# Side-chain substitutions in a nanobody against an AraC family regulator

A protein surface that mixes hydrophobic and polar groups makes two demands on a binder: to cover the first closely, and to replace the hydrogen bonds that the second lose when water is displaced. The site examined here, on an AraC family transcriptional regulator from Escherichia, is such a surface, formed mainly of strands with loops and helices alongside. The binder was a 113-residue nanobody.

Target sequence: MTKTQAKLLIYKANKFMQKLDGIDSFSITLLYDNSSLMRKEFHQTHNIDCLNDRLFLPHPVNINLLISQIVTLSGTAECFRCWLIYEGKVKIVINGNNFTSFAQSIFREQGTYDLTLFFDITRRVIVVCDNEYDIDIYTTTY

Starting nanobody: DVQLQASGGGSVQAGGSLRLSCVASQNIPSFIITGWYRQVPGSQRERVALIFDDRPRYAGSVEGRFTISRDNAKNSIYLQMNNLKPEDSAVYYCRAVDNRQYWGQGTQVTVSS

Co-folded model of the target and the binder:
Amino acid sequence: MTKTQAKLLIYKANKFMQKLDGIDSFSITLLYDNSSLMRKEFHQTHNIDCLNDRLFLPHPVNINLLISQIVTLSGTAECFRCWLIYEGKVKIVINGNNFTSFAQSIFREQGTYDLTLFFDITRRVIVVCDNEYDIDIYTTTY
Amino acid sequence: DVQLQASGGGSVQAGGSLRLSCVASQNIPSFIITGWYRQVPGSQRERVALIFDDRPRYAGSVEGRFTISRDNAKNSIYLQMNNLKPEDSAVYYCRAVDNRQYWGQGTQVTVSS
Repeated sequence: MTKTQAKLLIYKANKFMQKLDGIDSFSITLLYDNSSLMRKEFHQTHNIDCLNDRLFLPHPVNINLLISQIVTLSGTAECFRCWLIYEGKVKIVINGNNFTSFAQSIFREQGTYDLTLFFDITRRVIVVCDNEYDIDIYTTTY
Repeated sequence: DVQLQASGGGSVQAGGSLRLSCVASQNIPSFIITGWYRQVPGSQRERVALIFDDRPRYAGSVEGRFTISRDNAKNSIYLQMNNLKPEDSAVYYCRAVDNRQYWGQGTQVTVSS
């Protein structure tokens, strides 16, 4: 990735974050292509017994139910800290005061229910995939 | 943007084998989930196999017959399909997930009796 592409991604990530609700602060950093630090920690700390960690929600989705499931699976509080990877290259660390408003605002700005969040305090990752007829939710510890 | 190109489909007799490939335009390790889905016309797209954080998972109907793998150096994921049955006939789609999801264009698999 070129320096120009990196600056554009950081700019886009910043604009996306500024449209969201329930946030106290965020920080944006580039991931190197060898982001093995993050991946290495996942491999070493994950004990995936994962057939039981998947959930379906059929469309049309009840957004309150979806957010409730994310809260339950992640163990997050209303005051929260999480991070995500934006467009495969940018890590965004987020501190917030209202997770429900935050999640609602992401779904609003994206127009989909896709969401991948890492919760370092509980060491949980939540992956929400918005499919044609249902929503898949995957979770594991790291 | 992330682009996925699926290939390797074709026609085969029952009991035969095929290997599907999916090449990503970005590094495969950037995705928490990569996998394969399939769809028969008039039916919902169903999960066939996926890798979640380096661990493979399979639909019950294909377990023991299909093997998902990936090659990070080639930015590719594969689906080795053995002992194919007519009910495996479908369009097969690859998928990758980070903060969004990305789909390949699909490749047709046809298994004749």

All structures and outcomes reflect a model's prediction of the interface, and none was measured at the bench. Residues are numbered sequentially along each chain, not by an antibody scheme. In each round, one substitution was made in the reference, meaning the best design up to that point, and the variant was compared with it.

## CDR3 and CDR2 along the target's strands

Round 1 tested Asp98Arg in CDR3. Asp98 hydrogen-bonded to the backbone of target Gly88 and, through its own backbone, to target Thr116. Predicted binding was essentially unchanged, and the starting design remained the reference. Arginine kept the Thr116 bond and rested against Gly88, although both it and binder Ser30 lacked the earlier bonds to that glycine. Tolerance of a charge reversal suggested that the backbone mattered more here than the side chain.

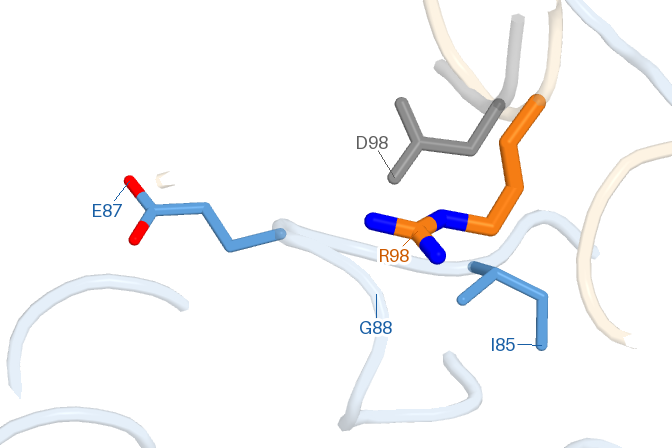
Asp98Arg near target Ile85, Glu87 and Gly88, with the old side chain in gray, the new one in orange and target residues in blue. Dashes in these pictures mark polar contacts in a single prediction; a bond that most other predictions lack is treated as absent in the text.

Round 2 introduced Phe52Ile in CDR2, where the phenyl ring lay across target Tyr138, Thr139 and Thr140. The substitution was predicted to diminish binding and was dropped. The variant could not be placed reliably on the target, so its contacts were unknown. A short, branched side chain plausibly could not cover the same area as a flat ring.

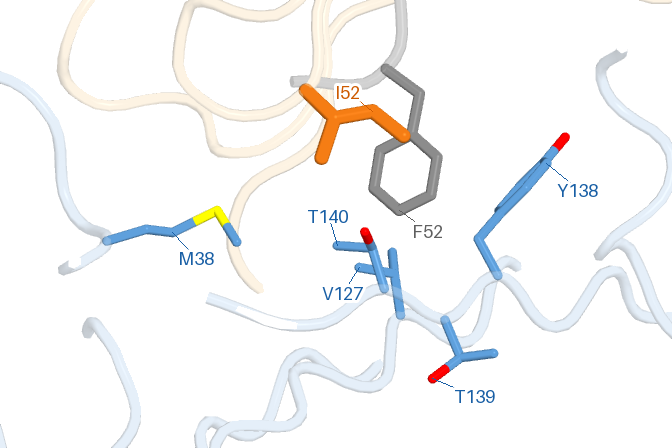
Phe52Ile with target Met38, Val127, Tyr138, Thr139 and Thr140.

In round 3, Arg57Asn replaced a CDR2 residue that only grazed target Ile48, Cys50 and Leu51. This was predicted to boost binding, and the variant became the reference. Asn57 made no consistent contact itself. Elsewhere, binder Tyr37 gained a hydrogen bond to target Tyr138 and binder Phe52 reached target Val125, while binder Arg47 lost its salt bridge to target Asp136. Removing a long, poorly engaged side chain may have let the nanobody settle differently.

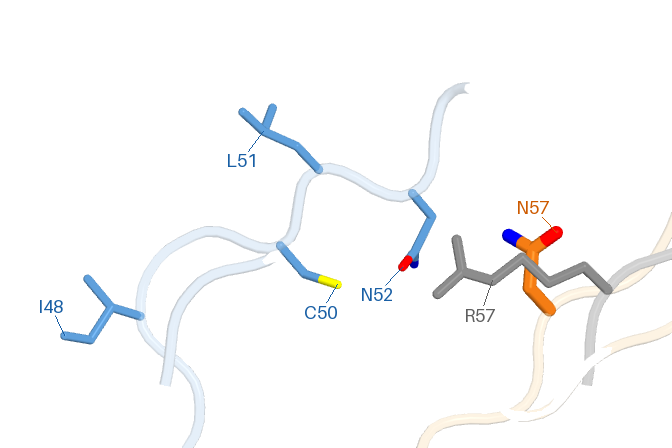
Arg57Asn beside target Ile48, Cys50, Leu51 and Asn52.

Round 4 examined Phe52Leu, with the ring now touching target Val125 and Val127 as well as residues 138 to 140. Leucine was predicted to diminish binding and was not kept. Of those five partners it reached only Thr140, and binder Asp54 lost contact with target His43. As with isoleucine, hydrophobicity alone appeared insufficient without the ring's breadth.

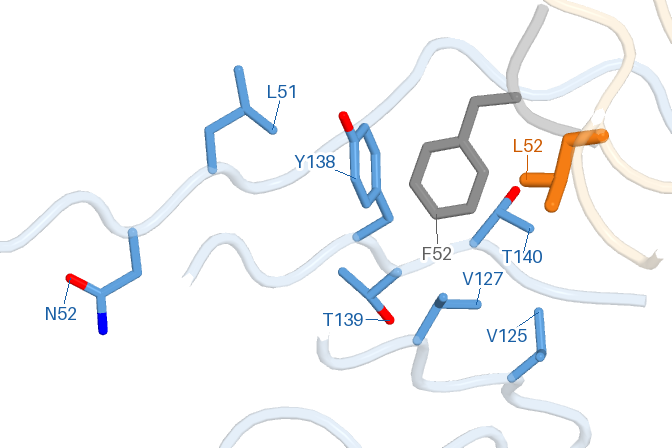
Phe52Leu among target Val125, Val127, Tyr138, Thr139 and Thr140.

Val97Ile, in round 5, added one carbon to a CDR3 side chain that sat against target Cys129. It was predicted to diminish binding sharply, and valine stayed. No dependable arrangement of the complex emerged. The valine may already have filled the available space, although no contacts were available to confirm this.

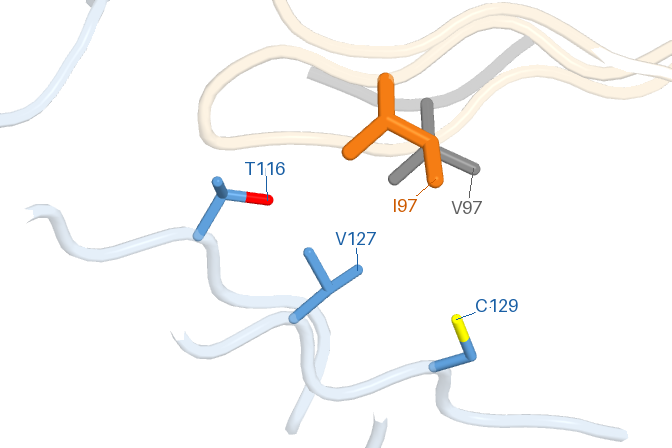
Val97Ile with target Thr116, Val127 and Cys129.

## CDR2 and the neighbouring CDR1 contact

Round 6 lengthened an acidic CDR2 residue with Asp53Glu. The aspartate rested on target Phe42. Binding was predicted to stay about level, so the reference stood. Glu53 formed a salt bridge with target Arg39, and binder Leu50 gained contact with target Tyr138, but binder Ser30, Ile32 and Asp54 each lost a contact. Those losses may have offset the bridge, and exposed ion pairs often contribute little because water competes for both charges.

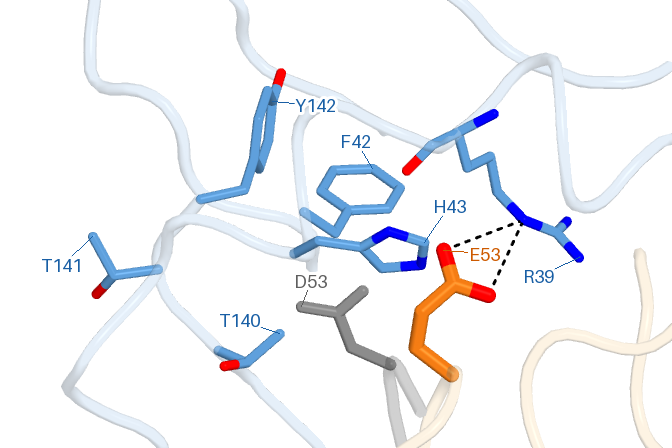
Asp53Glu near target Arg39, Phe42, His43 and Tyr142.

Round 7 moved to CDR1 with Ile33Met. The isoleucine packed against target Val127 and Tyr138. The prediction showed no appreciable change in binding, and methionine was not adopted. It held Tyr138 but not Val127, and binder Asp54 again lost target His43. A flexible hydrophobic chain seemed an adequate replacement.

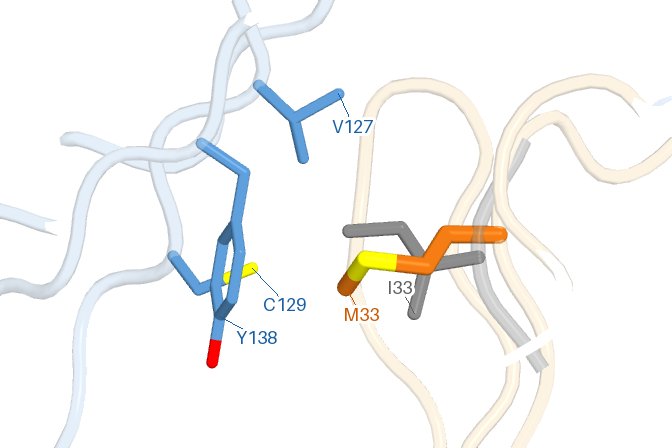
Ile33Met with target Val127, Cys129 and Tyr138.

In round 8, Ile33Leu moved the branch point of the same side chain between target Val127 and Tyr138. Predicted binding again held steady, and isoleucine remained. Leucine also kept only Tyr138, while binder Ile32 gained contact with target Met38 and binder Asp98 with target Ile85 and the Glu87 backbone. Exact shape apparently mattered little among nonpolar residues of this size.

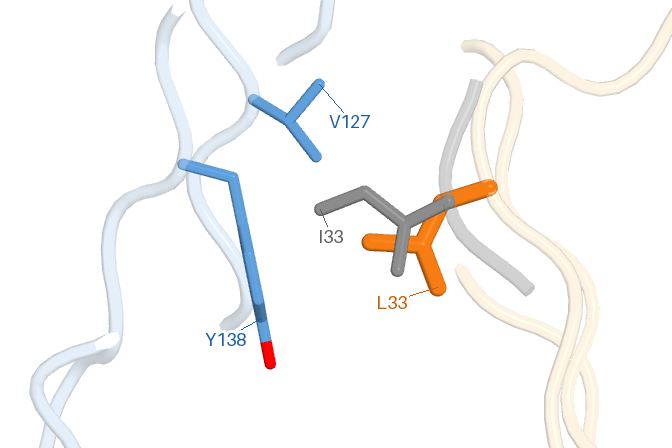
Ile33Leu beside target Val127 and Tyr138.

Round 9 tested Asp53Leu, removing the carboxylate that lay against target Phe42. Leucine was predicted to boost binding and joined Asn57 in the reference. It too packed on Phe42, while contacts from binder Ser30 to target Gly88 and from binder Asp54 to target His43 disappeared. A hydrocarbon probably suited this aromatic neighbourhood better than either acid, since it costs less to remove from water.

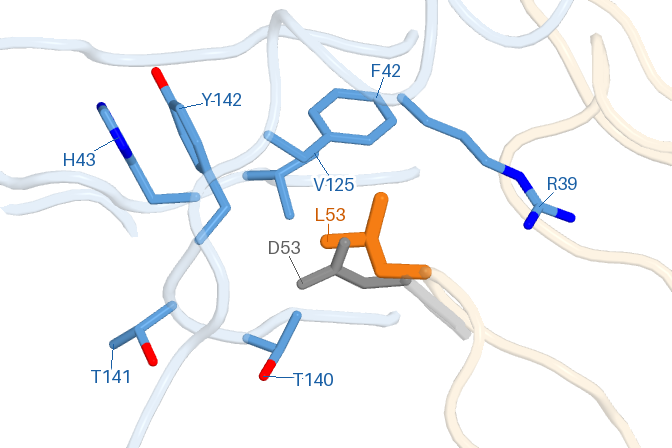
Asp53Leu with target Arg39, Phe42, Thr140 and Tyr142.

Asn57Val followed in round 10, at a residue that just brushed target Leu51. The model predicted that it would diminish binding, so asparagine was retained. Valine did pack on Leu51, and binder Ser30 regained target Gly88. However, binder Asp54 lost a salt bridge to target Arg39, and binder Arg55 lost a hydrogen bond to the target Thr141 backbone. The new contact may have come at the cost of displacing CDR2, which would fit asparagine, the least engaged residue tried here, faring best.

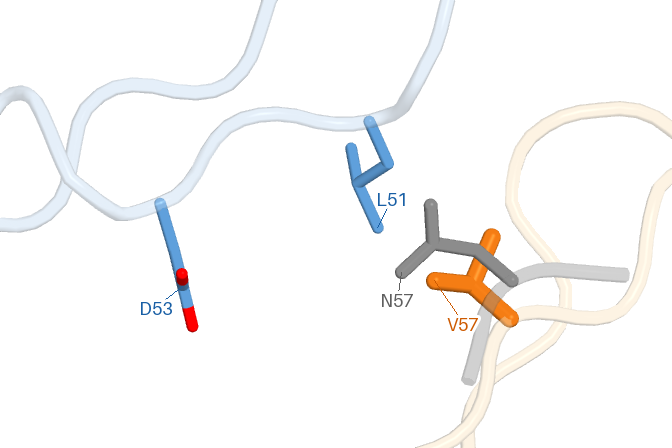
Asn57Val near target Leu51 and Asp53.

Round 11 placed a smaller, polar residue against target Val127 and Tyr138 with Ile33Thr. A large drop in binding was predicted, and the variant was discarded. Threonine had no persistent target contact. Binder Asp54 also lost its bridge to target Arg39, and binder Arg95 its packing on target Cys129. Taken with methionine and leucine, this suggested that position 33 needed enough nonpolar bulk to reach Tyr138.

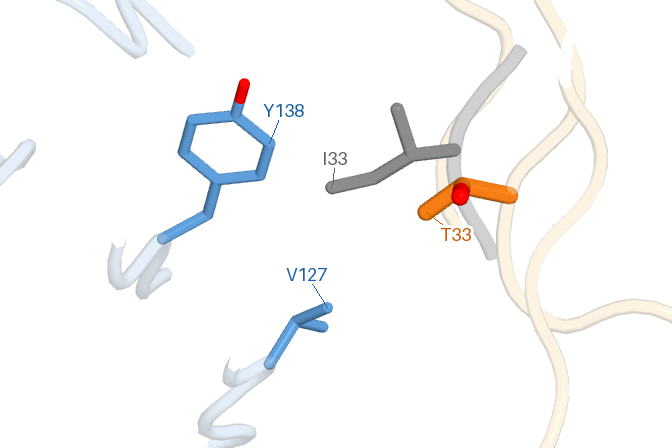
Ile33Thr with target Val127 and Tyr138.

## CDR3 at the target's acidic loops

Round 12 introduced Gln101Lys. The glutamine hydrogen-bonded to target Asp114, Asn131 and the Asp130 backbone, and packed on target Cys129. Lysine was predicted to diminish binding greatly and was rejected. It formed a salt bridge with Asp114 and kept the Asp130 bond, but touched Asn131 without bonding to it. Binder Arg95 lost Cys129, although binder Leu53 gained target Phe118 and Val125. An amide can both donate and accept hydrogen bonds, whereas lysine only donates and is costly to bury, which may explain why complementary charge did not compensate.

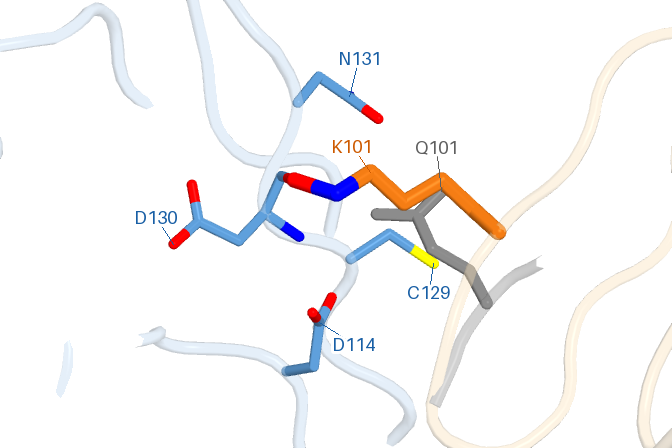
Gln101Lys among target Asp114, Cys129, Asp130 and Asn131.

## CDR2 along the target's C-terminal strand

In round 13, Leu50His altered a CDR2 residue that packed on target Tyr138. Histidine was predicted to diminish binding, leaving the reference as it was. It still touched Tyr138, and binder Arg47 came close to the like-charged target Arg54. That repulsion, or the greater polarity of the imidazole against the tyrosine ring, could have accounted for the loss.

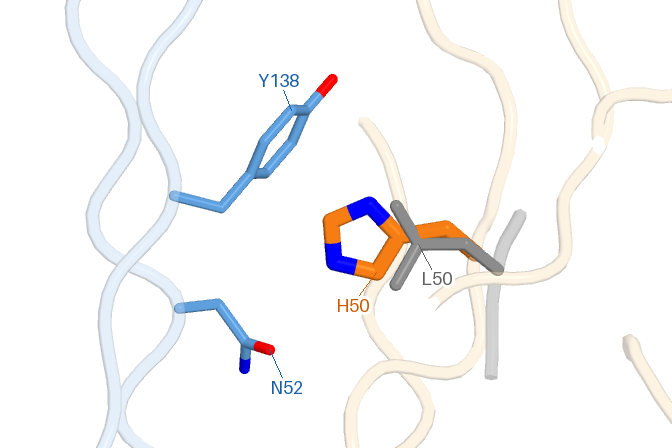
Leu50His with target Asn52 and Tyr138.

Round 14 reversed a charge with Arg55Asp. The arginine hydrogen-bonded to target Thr45, Thr140 and the Thr141 backbone, and also lay against Thr45. The reversal was expected to diminish binding and was not carried forward. Aspartate engaged nothing consistently, probably because it was too short and could not donate hydrogen bonds as the guanidinium group had.

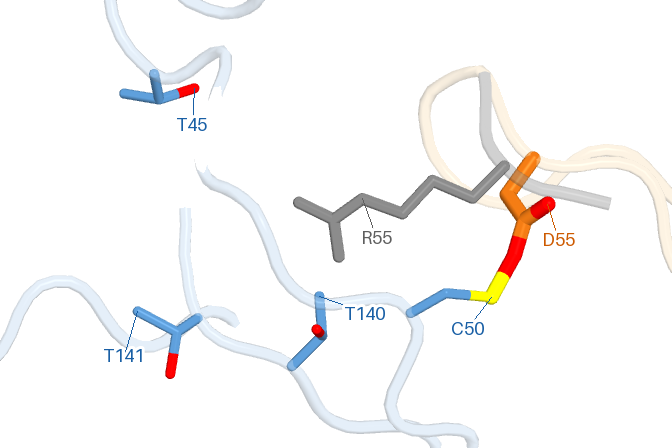
Arg55Asp near target Thr45, Cys50, Thr140 and Thr141.

Phe52Ala, in round 15, removed a ring that by then contacted target Leu51, Val125, Val127, Tyr138, Thr139 and Thr140. It was predicted to diminish binding severely, and phenylalanine was kept. The model found no trustworthy placement for the variant. The smallest of the three replacements cost the most, consistent with the ring anchoring the interface through the area it covered.

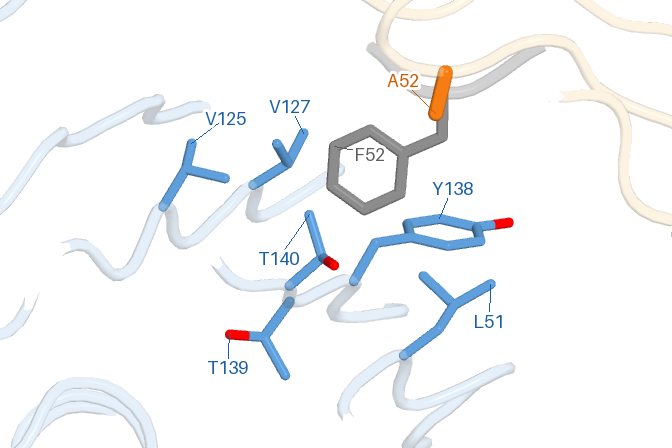
Phe52Ala, with the variant overlaid on the earlier design's pose, beside target Leu51, Val125, Val127 and Tyr138 to Thr140.

Round 16 tested Leu50Asn at the leucine's contact with target Tyr138. This was predicted to diminish binding, and leucine stayed. Asn50 hydrogen-bonded to Tyr138, and binder Gln44 gained contact with target Tyr133. However, binder Phe52, Asp54 and Arg55 lost their links to target Val125, Arg39 and the Thr141 backbone, respectively. Both polar replacements thus pointed to a preference for nonpolar packing at position 50, even when a hydrogen bond was available.

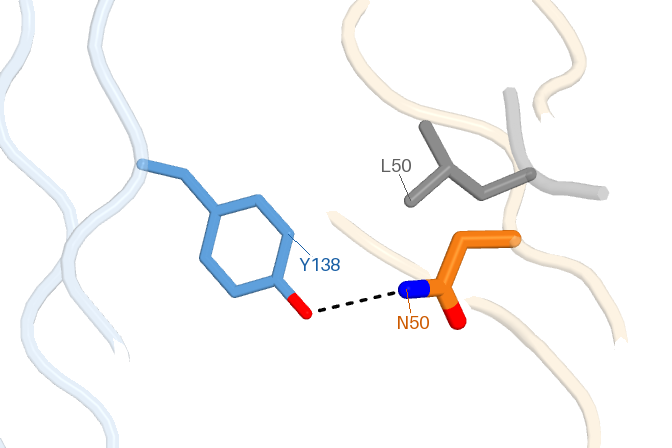
Leu50Asn beside target Tyr138.

## CDR3 near target Ile85 and Thr116

Round 17 extended an amide by one methylene with Asn99Gln. The asparagine made only glancing contact with target residues 85 to 88 and 114 to 116. The longer side chain was predicted to boost binding and entered the reference. Gln99 hydrogen-bonded to the backbones of target Ile85 and Thr116 and packed against both, although binder Asp54 lost its bridge to target Arg39 and binder Arg70 moved away from that like charge. The extra reach probably brought the amide to backbone groups that asparagine could not bond with.

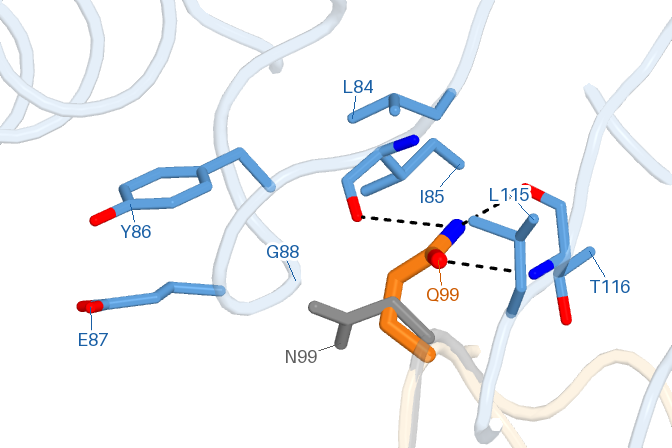
Asn99Gln with target Leu84 to Gly88, Leu115 and Thr116.

## The interface as a whole

The best design was Asp53Leu/Arg57Asn/Asn99Gln. It was predicted to bind far better than the starting nanobody, with moderate confidence in the modelled interface.

Final nanobody: DVQLQASGGGSVQAGGSLRLSCVASQNIPSFIITGWYRQVPGSQRERVALIFLDRPNYAGSVEGRFTISRDNAKNSIYLQMNNLKPEDSAVYYCRAVDQRQYWGQGTQVTVSS

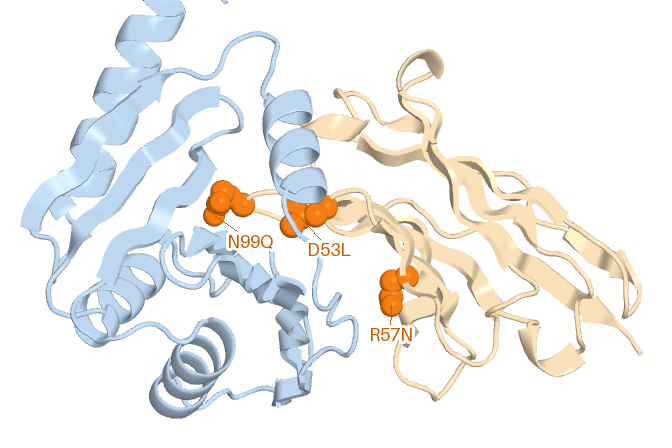
The final complex, with the target in pale blue, the binder in pale orange and the side chains that differ from the start as orange spheres.

The predictions favored nonpolar cover over target Val125, Val127 and Tyr138 to Thr140. On the binder, this meant an aromatic ring at 52, leucine at 50, and isoleucine, leucine or methionine at 33. Leucine was also preferred to an acid at 53, where it finally lay on target Thr140 and Tyr142, and valine to isoleucine at 97, against target Cys129.

Around that patch, they favored side chains with the reach to make several hydrogen bonds: binder Arg55 to target Thr140 and Thr141, Gln99 to the backbones of target Ile85 and Thr116, and Gln101 to target Asp114, Asp130 and Asn131. Position 57 did best with a small polar residue, and position 98 tolerated either charge.

The predictions argued against shrinking binder residue 52, placing polar groups at 33 or 50, enlarging 97 or putting an acid at 55. They also gave no support to pursuing a salt bridge for its own sake, since the one formed at 53 brought no net gain and the one at 101 accompanied a large loss.